Editing a nanobody against a KTSC domain protein

The starting design is a nanobody (VHH) that meets its target with all three CDR loops and part of its framework. The target is a KTSC domain-containing protein from Actinomycetes, possibly just one domain of it.

Target sequence: MIERTFWRVMVIRDNVIIDWRVAPTSLAEAYANVLRLRYPNDQIRAKQVSDYEAAYPPDQPYDPRD

Starting nanobody: QVQLVESGGGLVQAGGSLRLSCTASGRTFSIYPMAWFRQAPGKEREFLATVDWSDGDTYYMDSVKGRFTISRDKGKNTVYLQMDSLKPEDTAVYYCTAIVIDGRVREYWGQGTQVTVSS

The two are predicted to dock like this:
């Protein structure tokens, strides 16, 4: 059985993650679009995460090497 | 564990309406988002709409925007899809999904409900 792939879609302002959503691959783009509408002037980034990591808030500050 | 049960599918004439429901039951520590997908014969599964569980914000794909409305009732753990102005190309199996957090993130899918739109 293939493990489920999840994404954390993050709103970045000055290296701070100010909001985020967790989604499976099938919904990740949709949530990125939701966040772009809500935060039109902020950077949106997605990072692949495990189902365990996804259950917790992201580490701060944002590390672009992720 | 969580179970999702869709209802409300059926046969409808073009131009008609249907309302789908999807109820989550079982151990739900928190539901994050709920969403609707559909899959027509011979096509890939298509995302349609999602609702943020906490604030009720919605997002729609262009193919259904203006015709479909997603909503939720937190007290009933239920999401709805009101489908208006139905077209034959809306014929598909409709699935609801939920993201549930319980020590880890899990995605659940219902078994689907058939919607058939005749001309």
């Amino acid at each position: 059985m293939i493990e489920r792939t999840f994404w954390r879609v993050m709103v970045i302002r000055d290296n701070v993650i100010i909001d985020w959503r967790v989604a499976p691959t099938s919904l990740a783009e949709a949530y990125a679009n939701v966040l772009r509408l809500r935060y039109p002037n902020d950077q949106i980034r997605a990072k692949q995460v495990s189902d365990y990591e996804a259950a917790y808030p992201p580490d701060q500050p944002y590390d672009p090497r992720d | 564990q969580v179970q999702l049960v869709e209802s409300g599918g059926g046969l409808v004439q073009a131009g008609g309406s249907l309302r789908l429901s999807c109820t989550a039951s079982g151990r739900t520590f928190s539901i994050y988002p709920m969403a609707w997908f559909r899959q027509a014969p011979g096509k890939e599964r298509e995302f349609l709409a999602t609702v943020d569980w906490s604030d009720g914000d919605t997002y729609y794909m262009d193919s259904v925007k203006g015709r479909f409305t997603i909503s939720r009732d937190k007290g009933k753990n239920t999401v709805y899809l009101q489908m208006d102005s139905l077209k034959p190309e809306d014929t598909a199996v409709y699935y609801c999904t939920a993201i549930v957090i319980d020590g880890r993130v899990r995605e659940y899918w219902g078994q689907g409900t058939q919607v058939t739109v005749s001309s």

Residues are numbered sequentially along each chain, not by an antibody scheme. The framework rests on the target's S26, L27 and A30. CDR1 and CDR2 cover the target's strand at R21 and V22 and its helix from A30 to R38, while CDR3 reaches F6, P24 and the stretch from D51 to A55. All structures and binding effects here are computed, not measured, and may be mistaken.

Step 1. Problem: The binder's E107, in CDR3, lies against the target's P24. Is a gain, a loss or no change predicted from E107Q? Solution: A gain, and the edit is kept. Q107 still touches P24 and adds the target's E3. Removing a negative charge probably eases the approach to that glutamate.

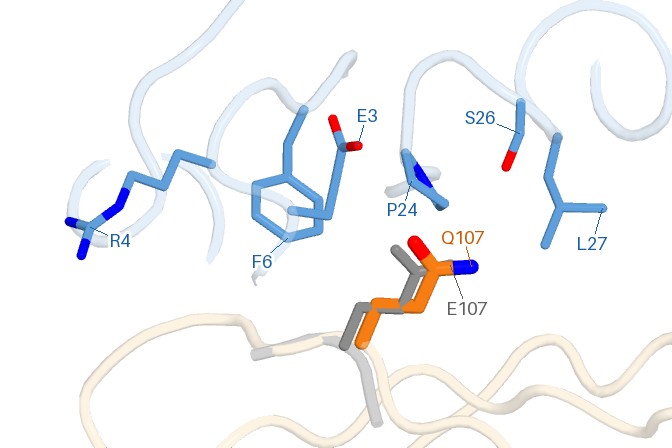
E107Q near the target's E3, F6 and P24, with the old side chain gray, the new one orange and target residues blue. Here and below, any dashes link polar atoms that lie close in one sampled model; the description keeps to bonds found in a majority of the models.

Step 2. Problem: In CDR2, the binder's D52 forms a salt bridge with the target's R21 and a hydrogen bond with Y31. R106, in CDR3, only grazes the target's F6. Suppose we claim that D52W with R106F would impair recognition. True? Solution: Not true; predicted recognition improves, and both edits stay. W52 lies against the target's R21, Y31 and V34, while F106 remains marginal. Aromatic packing may outweigh the salt bridges lost at binder positions 52 and 55, though neither edit is tested alone.

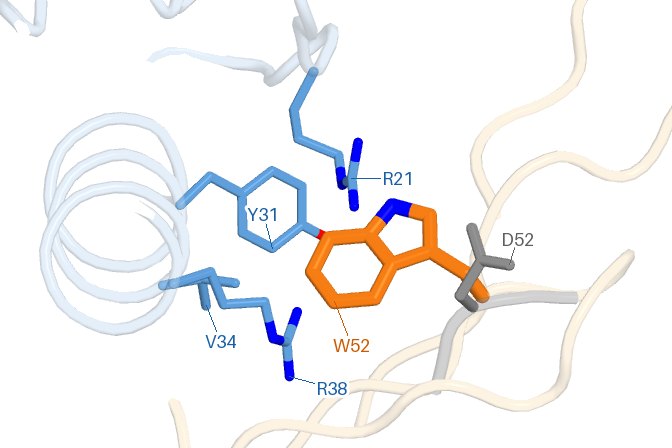
D52W beside the target's R21, Y31 and V34, with the old binder laid onto the new pose.

Step 3. Problem: The binder's F106 brushes the target's F6, and Q107 contacts E3 and P24. Is the F106K and Q107H variant better, worse or the same as the best design so far? Solution: Worse, by prediction, so it is dropped. K106 hardly engages, H107 trades the target's E3 for F6, and the binder's F37 leaves the target's S26. These small shifts do not reveal which edit is responsible.

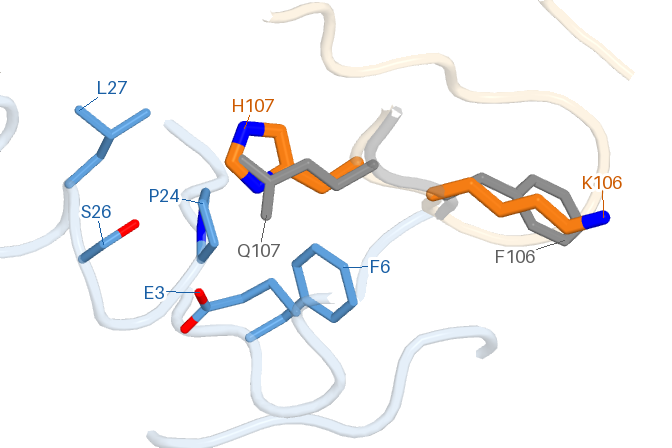
Q107H and F106K near the target's E3, F6 and P24.

Step 4. Problem: The binder's D57, in CDR2, makes a salt bridge with the target's R38. What does D57Y do to binding? Solution: It greatly weakens predicted binding and is discarded. Y57 rests on the target's V34 and R38, and the binder's T50 loses its hydrogen bond to the target's Y31. Although the binder's D55 now pairs with R38, a bulky neutral ring seems a poor substitute for a short acid here.

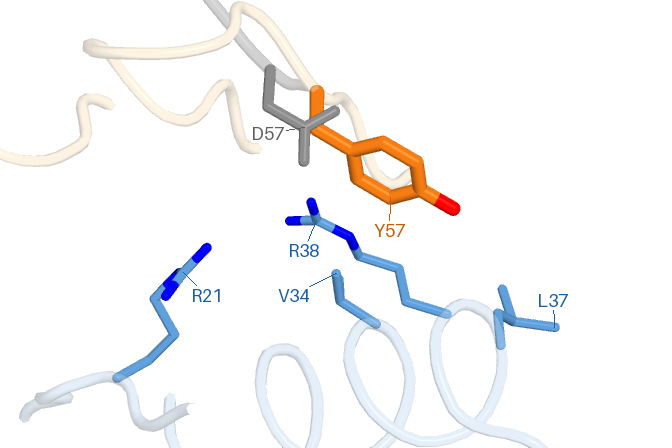
D57Y beside the target's V34 and R38.

Step 5. Problem: The binder's W52 contacts the target's R21, Y31 and V34. Gain, loss or no change from W52Y? Solution: A predicted gain, carried forward. The new tyrosine stays against R21 and Y31 and hydrogen-bonds to the backbone of the target's V22. The binder's backbone at 51 and 52 also bonds to Y31. A smaller ring with a hydroxyl tip probably seats the loop more snugly.

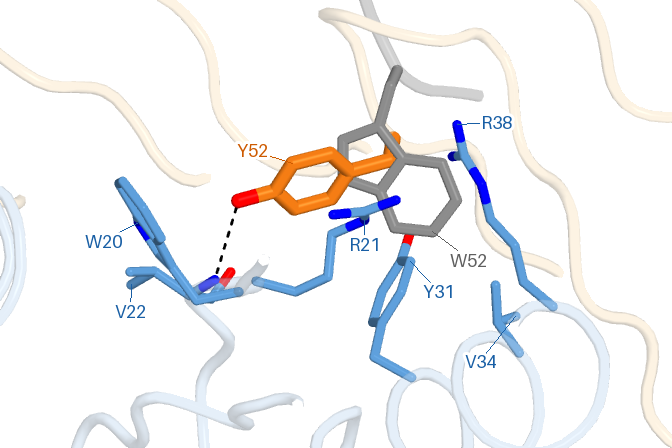
W52Y among the target's R21, V22 and Y31.

Step 6. Problem: The binder's D55 and D57, in CDR2, now each form salt bridges with the target's R21 and R38, and D57 also touches V34. Would it be true to say that D55T with D57M impairs recognition? Solution: True; predicted recognition falls sharply, and the pair is dropped. T55 has no lasting contact, and M57 keeps only V34. Leaving the arginines without acidic partners is a likely cost, though the blame cannot be divided.

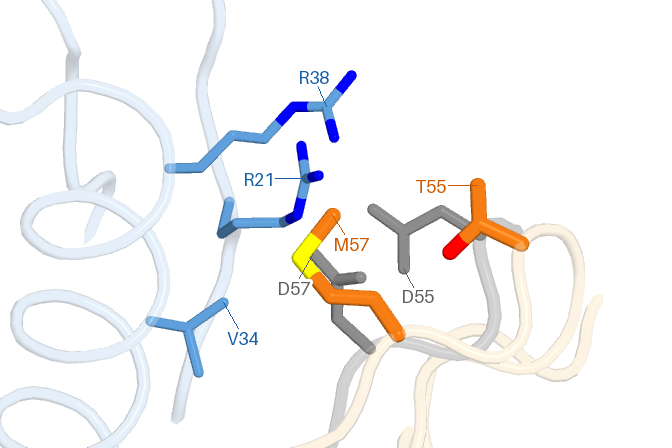
D55T and D57M near the target's R21, V34 and R38.

Step 7. Problem: The binder's Y52 engages the target's R21, V22 and Y31, while Q107 touches E3, F6 and P24. With Y52D and Q107E, is binding better, worse or the same? Solution: Far worse in the prediction, so neither is kept. D52 offers only a salt bridge to R21, and E107 touches only P24. Lost ring packing and renewed repulsion from E3 may both contribute.

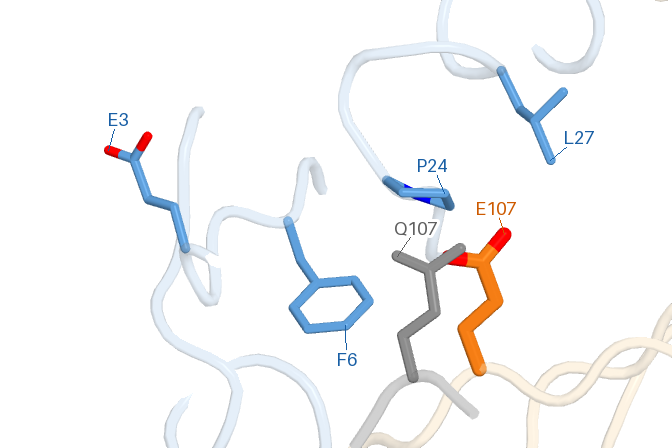
Q107E near the target's E3, F6 and P24.

Step 8. Problem: The binder's D55 pairs with the target's R21 and R38. What does D55E do to binding? Solution: It weakens predicted binding substantially and is set aside. E55 keeps the charge but scarcely meets either arginine, and the binder's V51 loses its backbone bond to the target's Y31. The longer side chain may disturb the CDR2 loop.

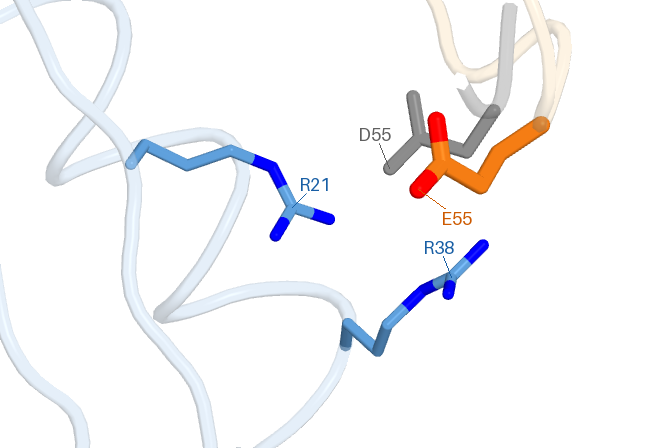
D55E beside the target's R21 and R38.

Step 9. Problem: The binder's Y32, in CDR1, touches the target's V22 and hydrogen-bonds to the A54 backbone. Y59, in CDR2, lies on the target's A30, N33 and V34, bonding to N33. In CDR3, I99 meets the target's F6 and P24, and R104 rests on the target's D51 and Y52, with a salt bridge to D51. Gain, loss or no change from Y32L, Y59F, I99L and R104I together? Solution: A predicted gain, and all four are adopted. Those polar bonds disappear, but L32, F59 and I104 retain the packing, and L99 adds the target's V22 and A23. Closer nonpolar fit plausibly helps, though no single edit can claim the credit.

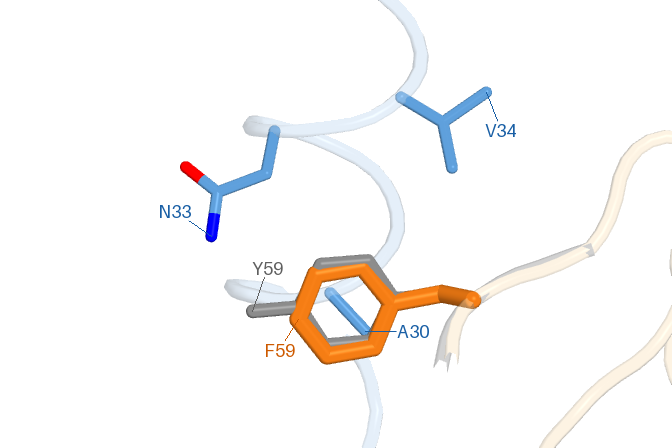
Y59F against the target's A30, N33 and V34.

Step 10. Problem: The binder's D57 engages the target's R21, R38 and V34. V105, in CDR3, sits on the target's F6, A54 and A55, with a backbone-to-backbone hydrogen bond to D51. Is it true that D57E with V105I would impair recognition? Solution: True, as modelled, and the pair is dropped. Both positions keep their partners, and I105 also presses on D51, while the binder's T50 leaves the target's L27. Crowding is possible, but the contacts give no clear explanation.

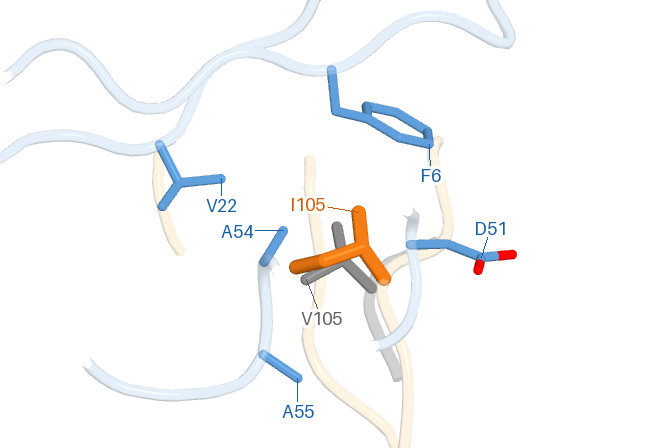
V105I among the target's F6, D51, A54 and A55.

Step 11. Problem: The binder's T50, in CDR2, touches the target's L27 and Y31 and hydrogen-bonds to Y31. Is T50V better, worse or the same as the best design so far? Solution: Predicted to be far worse, so threonine stays. V50 keeps only its packing on Y31, and the binder's P33 and A35 lose hold of the target's L27. Valine has nearly the same shape, so the missing hydroxyl probably matters.

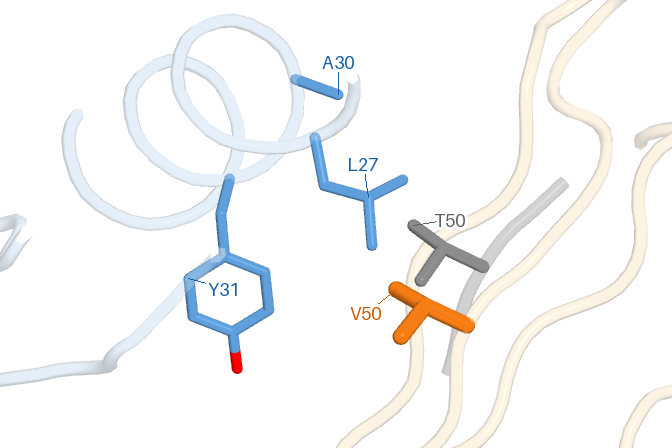
T50V beside the target's L27 and Y31.

Step 12. Problem: The binder's D55 still pairs with the target's R21 and R38. What does D55G do to binding? Solution: Nothing notable; predicted binding holds steady, and the edit is not adopted. G55 makes no stable contact, so those salt bridges appear dispensable with the binder's D57 present. Aspartate and glycine both suit tight turns, which may explain why glycine is tolerated and glutamate is not.

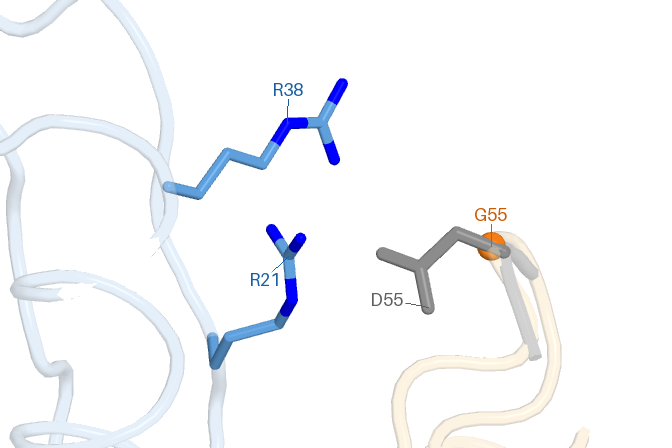
D55G near the target's R21 and R38.

Step 13. Problem: The binder's Y52 lies on the target's R21 and Y31 and bonds to the V22 backbone. Gain, loss or no change from Y52D alone? Solution: A large predicted loss, so tyrosine stays. D52 forms a salt bridge with R21 but gives up the Y31 packing and the V22 bond. Charge pairing apparently cannot replace the ring's fit.

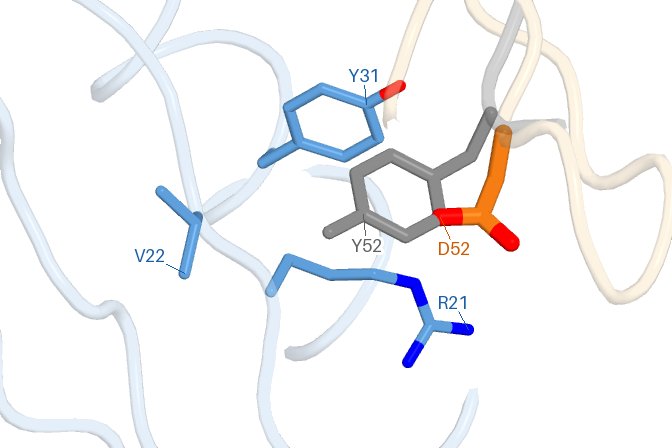
Y52D among the target's R21, V22 and Y31.

Step 14. Problem: The binder's L32 rests on the target's V22, and I104 on the target's D51 and Y52. Someone says L32S with I104P would impair recognition. True? Solution: True; predicted recognition drops steeply, and both are discarded. S32 hardly reaches V22, while P104 keeps the same partners. Lost nonpolar cover, a proline-constrained CDR3, or both could be responsible.

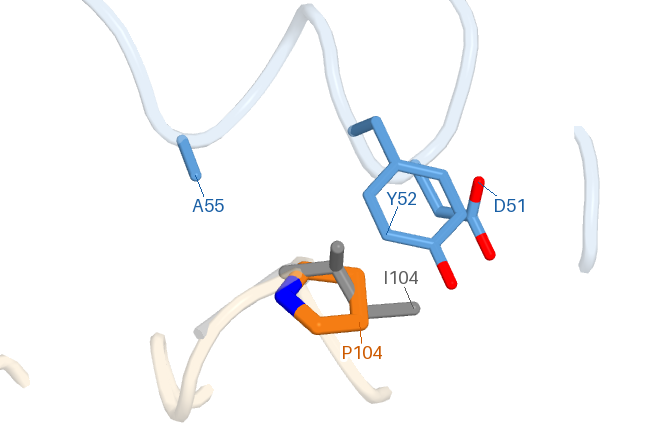
I104P beside the target's D51 and Y52.

Step 15. Problem: The binder's T50 contacts the target's L27 and Y31, and L99 spans F6, V22, A23 and P24. Do T50S and L99V make binding better, worse or the same? Solution: Far worse, as computed, and neither is kept. S50 preserves the hydrogen bond to Y31 but loses L27, and V99 no longer reaches V22 or A23. Either smaller side chain may leave a gap.

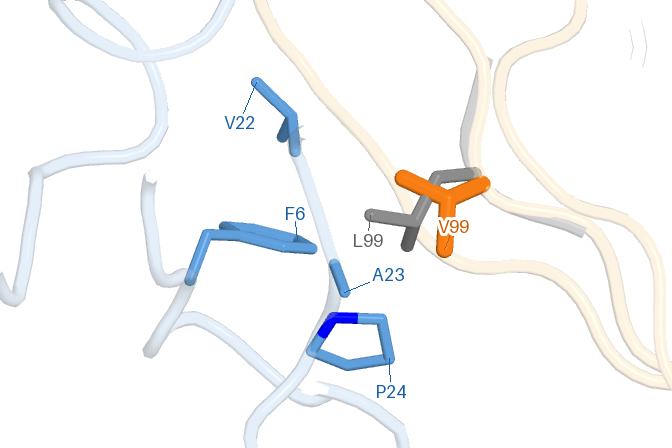
L99V near the target's F6, V22, A23 and P24.

Step 16. Problem: The binder's I104 lies against the target's D51 and Y52. What does I104Q do to binding? Solution: Predicted binding barely moves, and isoleucine stays. Q104 keeps that packing and adds a hydrogen bond to D51, perhaps worth little because water competes for it.

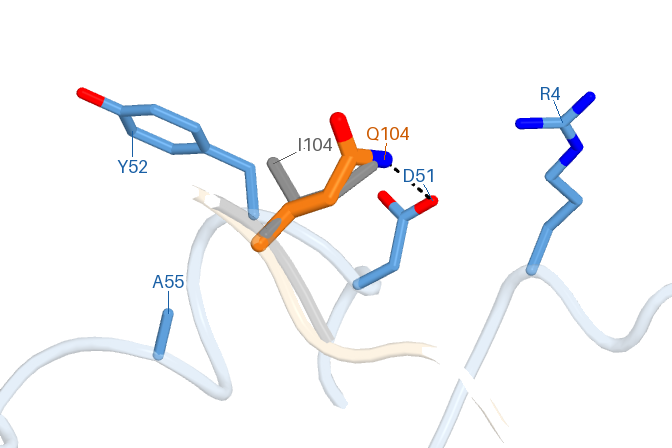
I104Q beside the target's D51 and Y52.

The best design overall comes from step 9 and carries Y32L, D52Y, Y59F, I99L, R104I, R106F and E107Q. Its predicted binding is far better than the start's, with a confidently modelled interface.

Final nanobody: QVQLVESGGGLVQAGGSLRLSCTASGRTFSILPMAWFRQAPGKEREFLATVYWSDGDTFYMDSVKGRFTISRDKGKNTVYLQMDSLKPEDTAVYYCTALVIDGIVFQYWGQGTQVTVSS

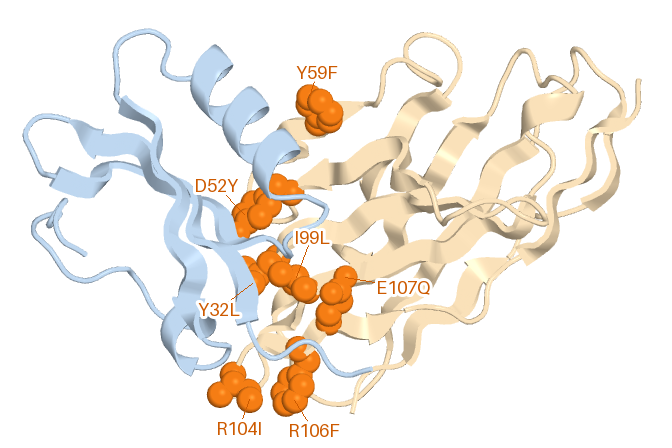
The whole final complex, with the target pale blue, the binder pale orange and side chains that differ from the start as orange spheres.

What does this target want? Around its R21, V22, L27 and Y31, the predictions favor tyrosine at binder position 52 and threonine at 50, each combining packing with a hydrogen bond. They favor aspartate at binder position 57, facing the target's R21 and R38, and neutral glutamine at 107, near the target's E3 and P24.

The rest of the favored interface is largely nonpolar. The binder's L32, L99 and V105 cover the target's V22, P24 and F6, its F59 lies along the helix, and its P33, A35, F37 and F47 surround the target's L27. These were changed only in groups or not at all, so their individual worth is less certain. Binder position 55 accepts aspartate or glycine, and 104 accepts isoleucine or glutamine.

The predictions argue against aspartate at binder position 52, valine at 50, tyrosine at 57 and glutamate at 55 or 107. With less certainty, they also discourage shrinking the side chains at 32, 50 and 99 or placing proline at 104.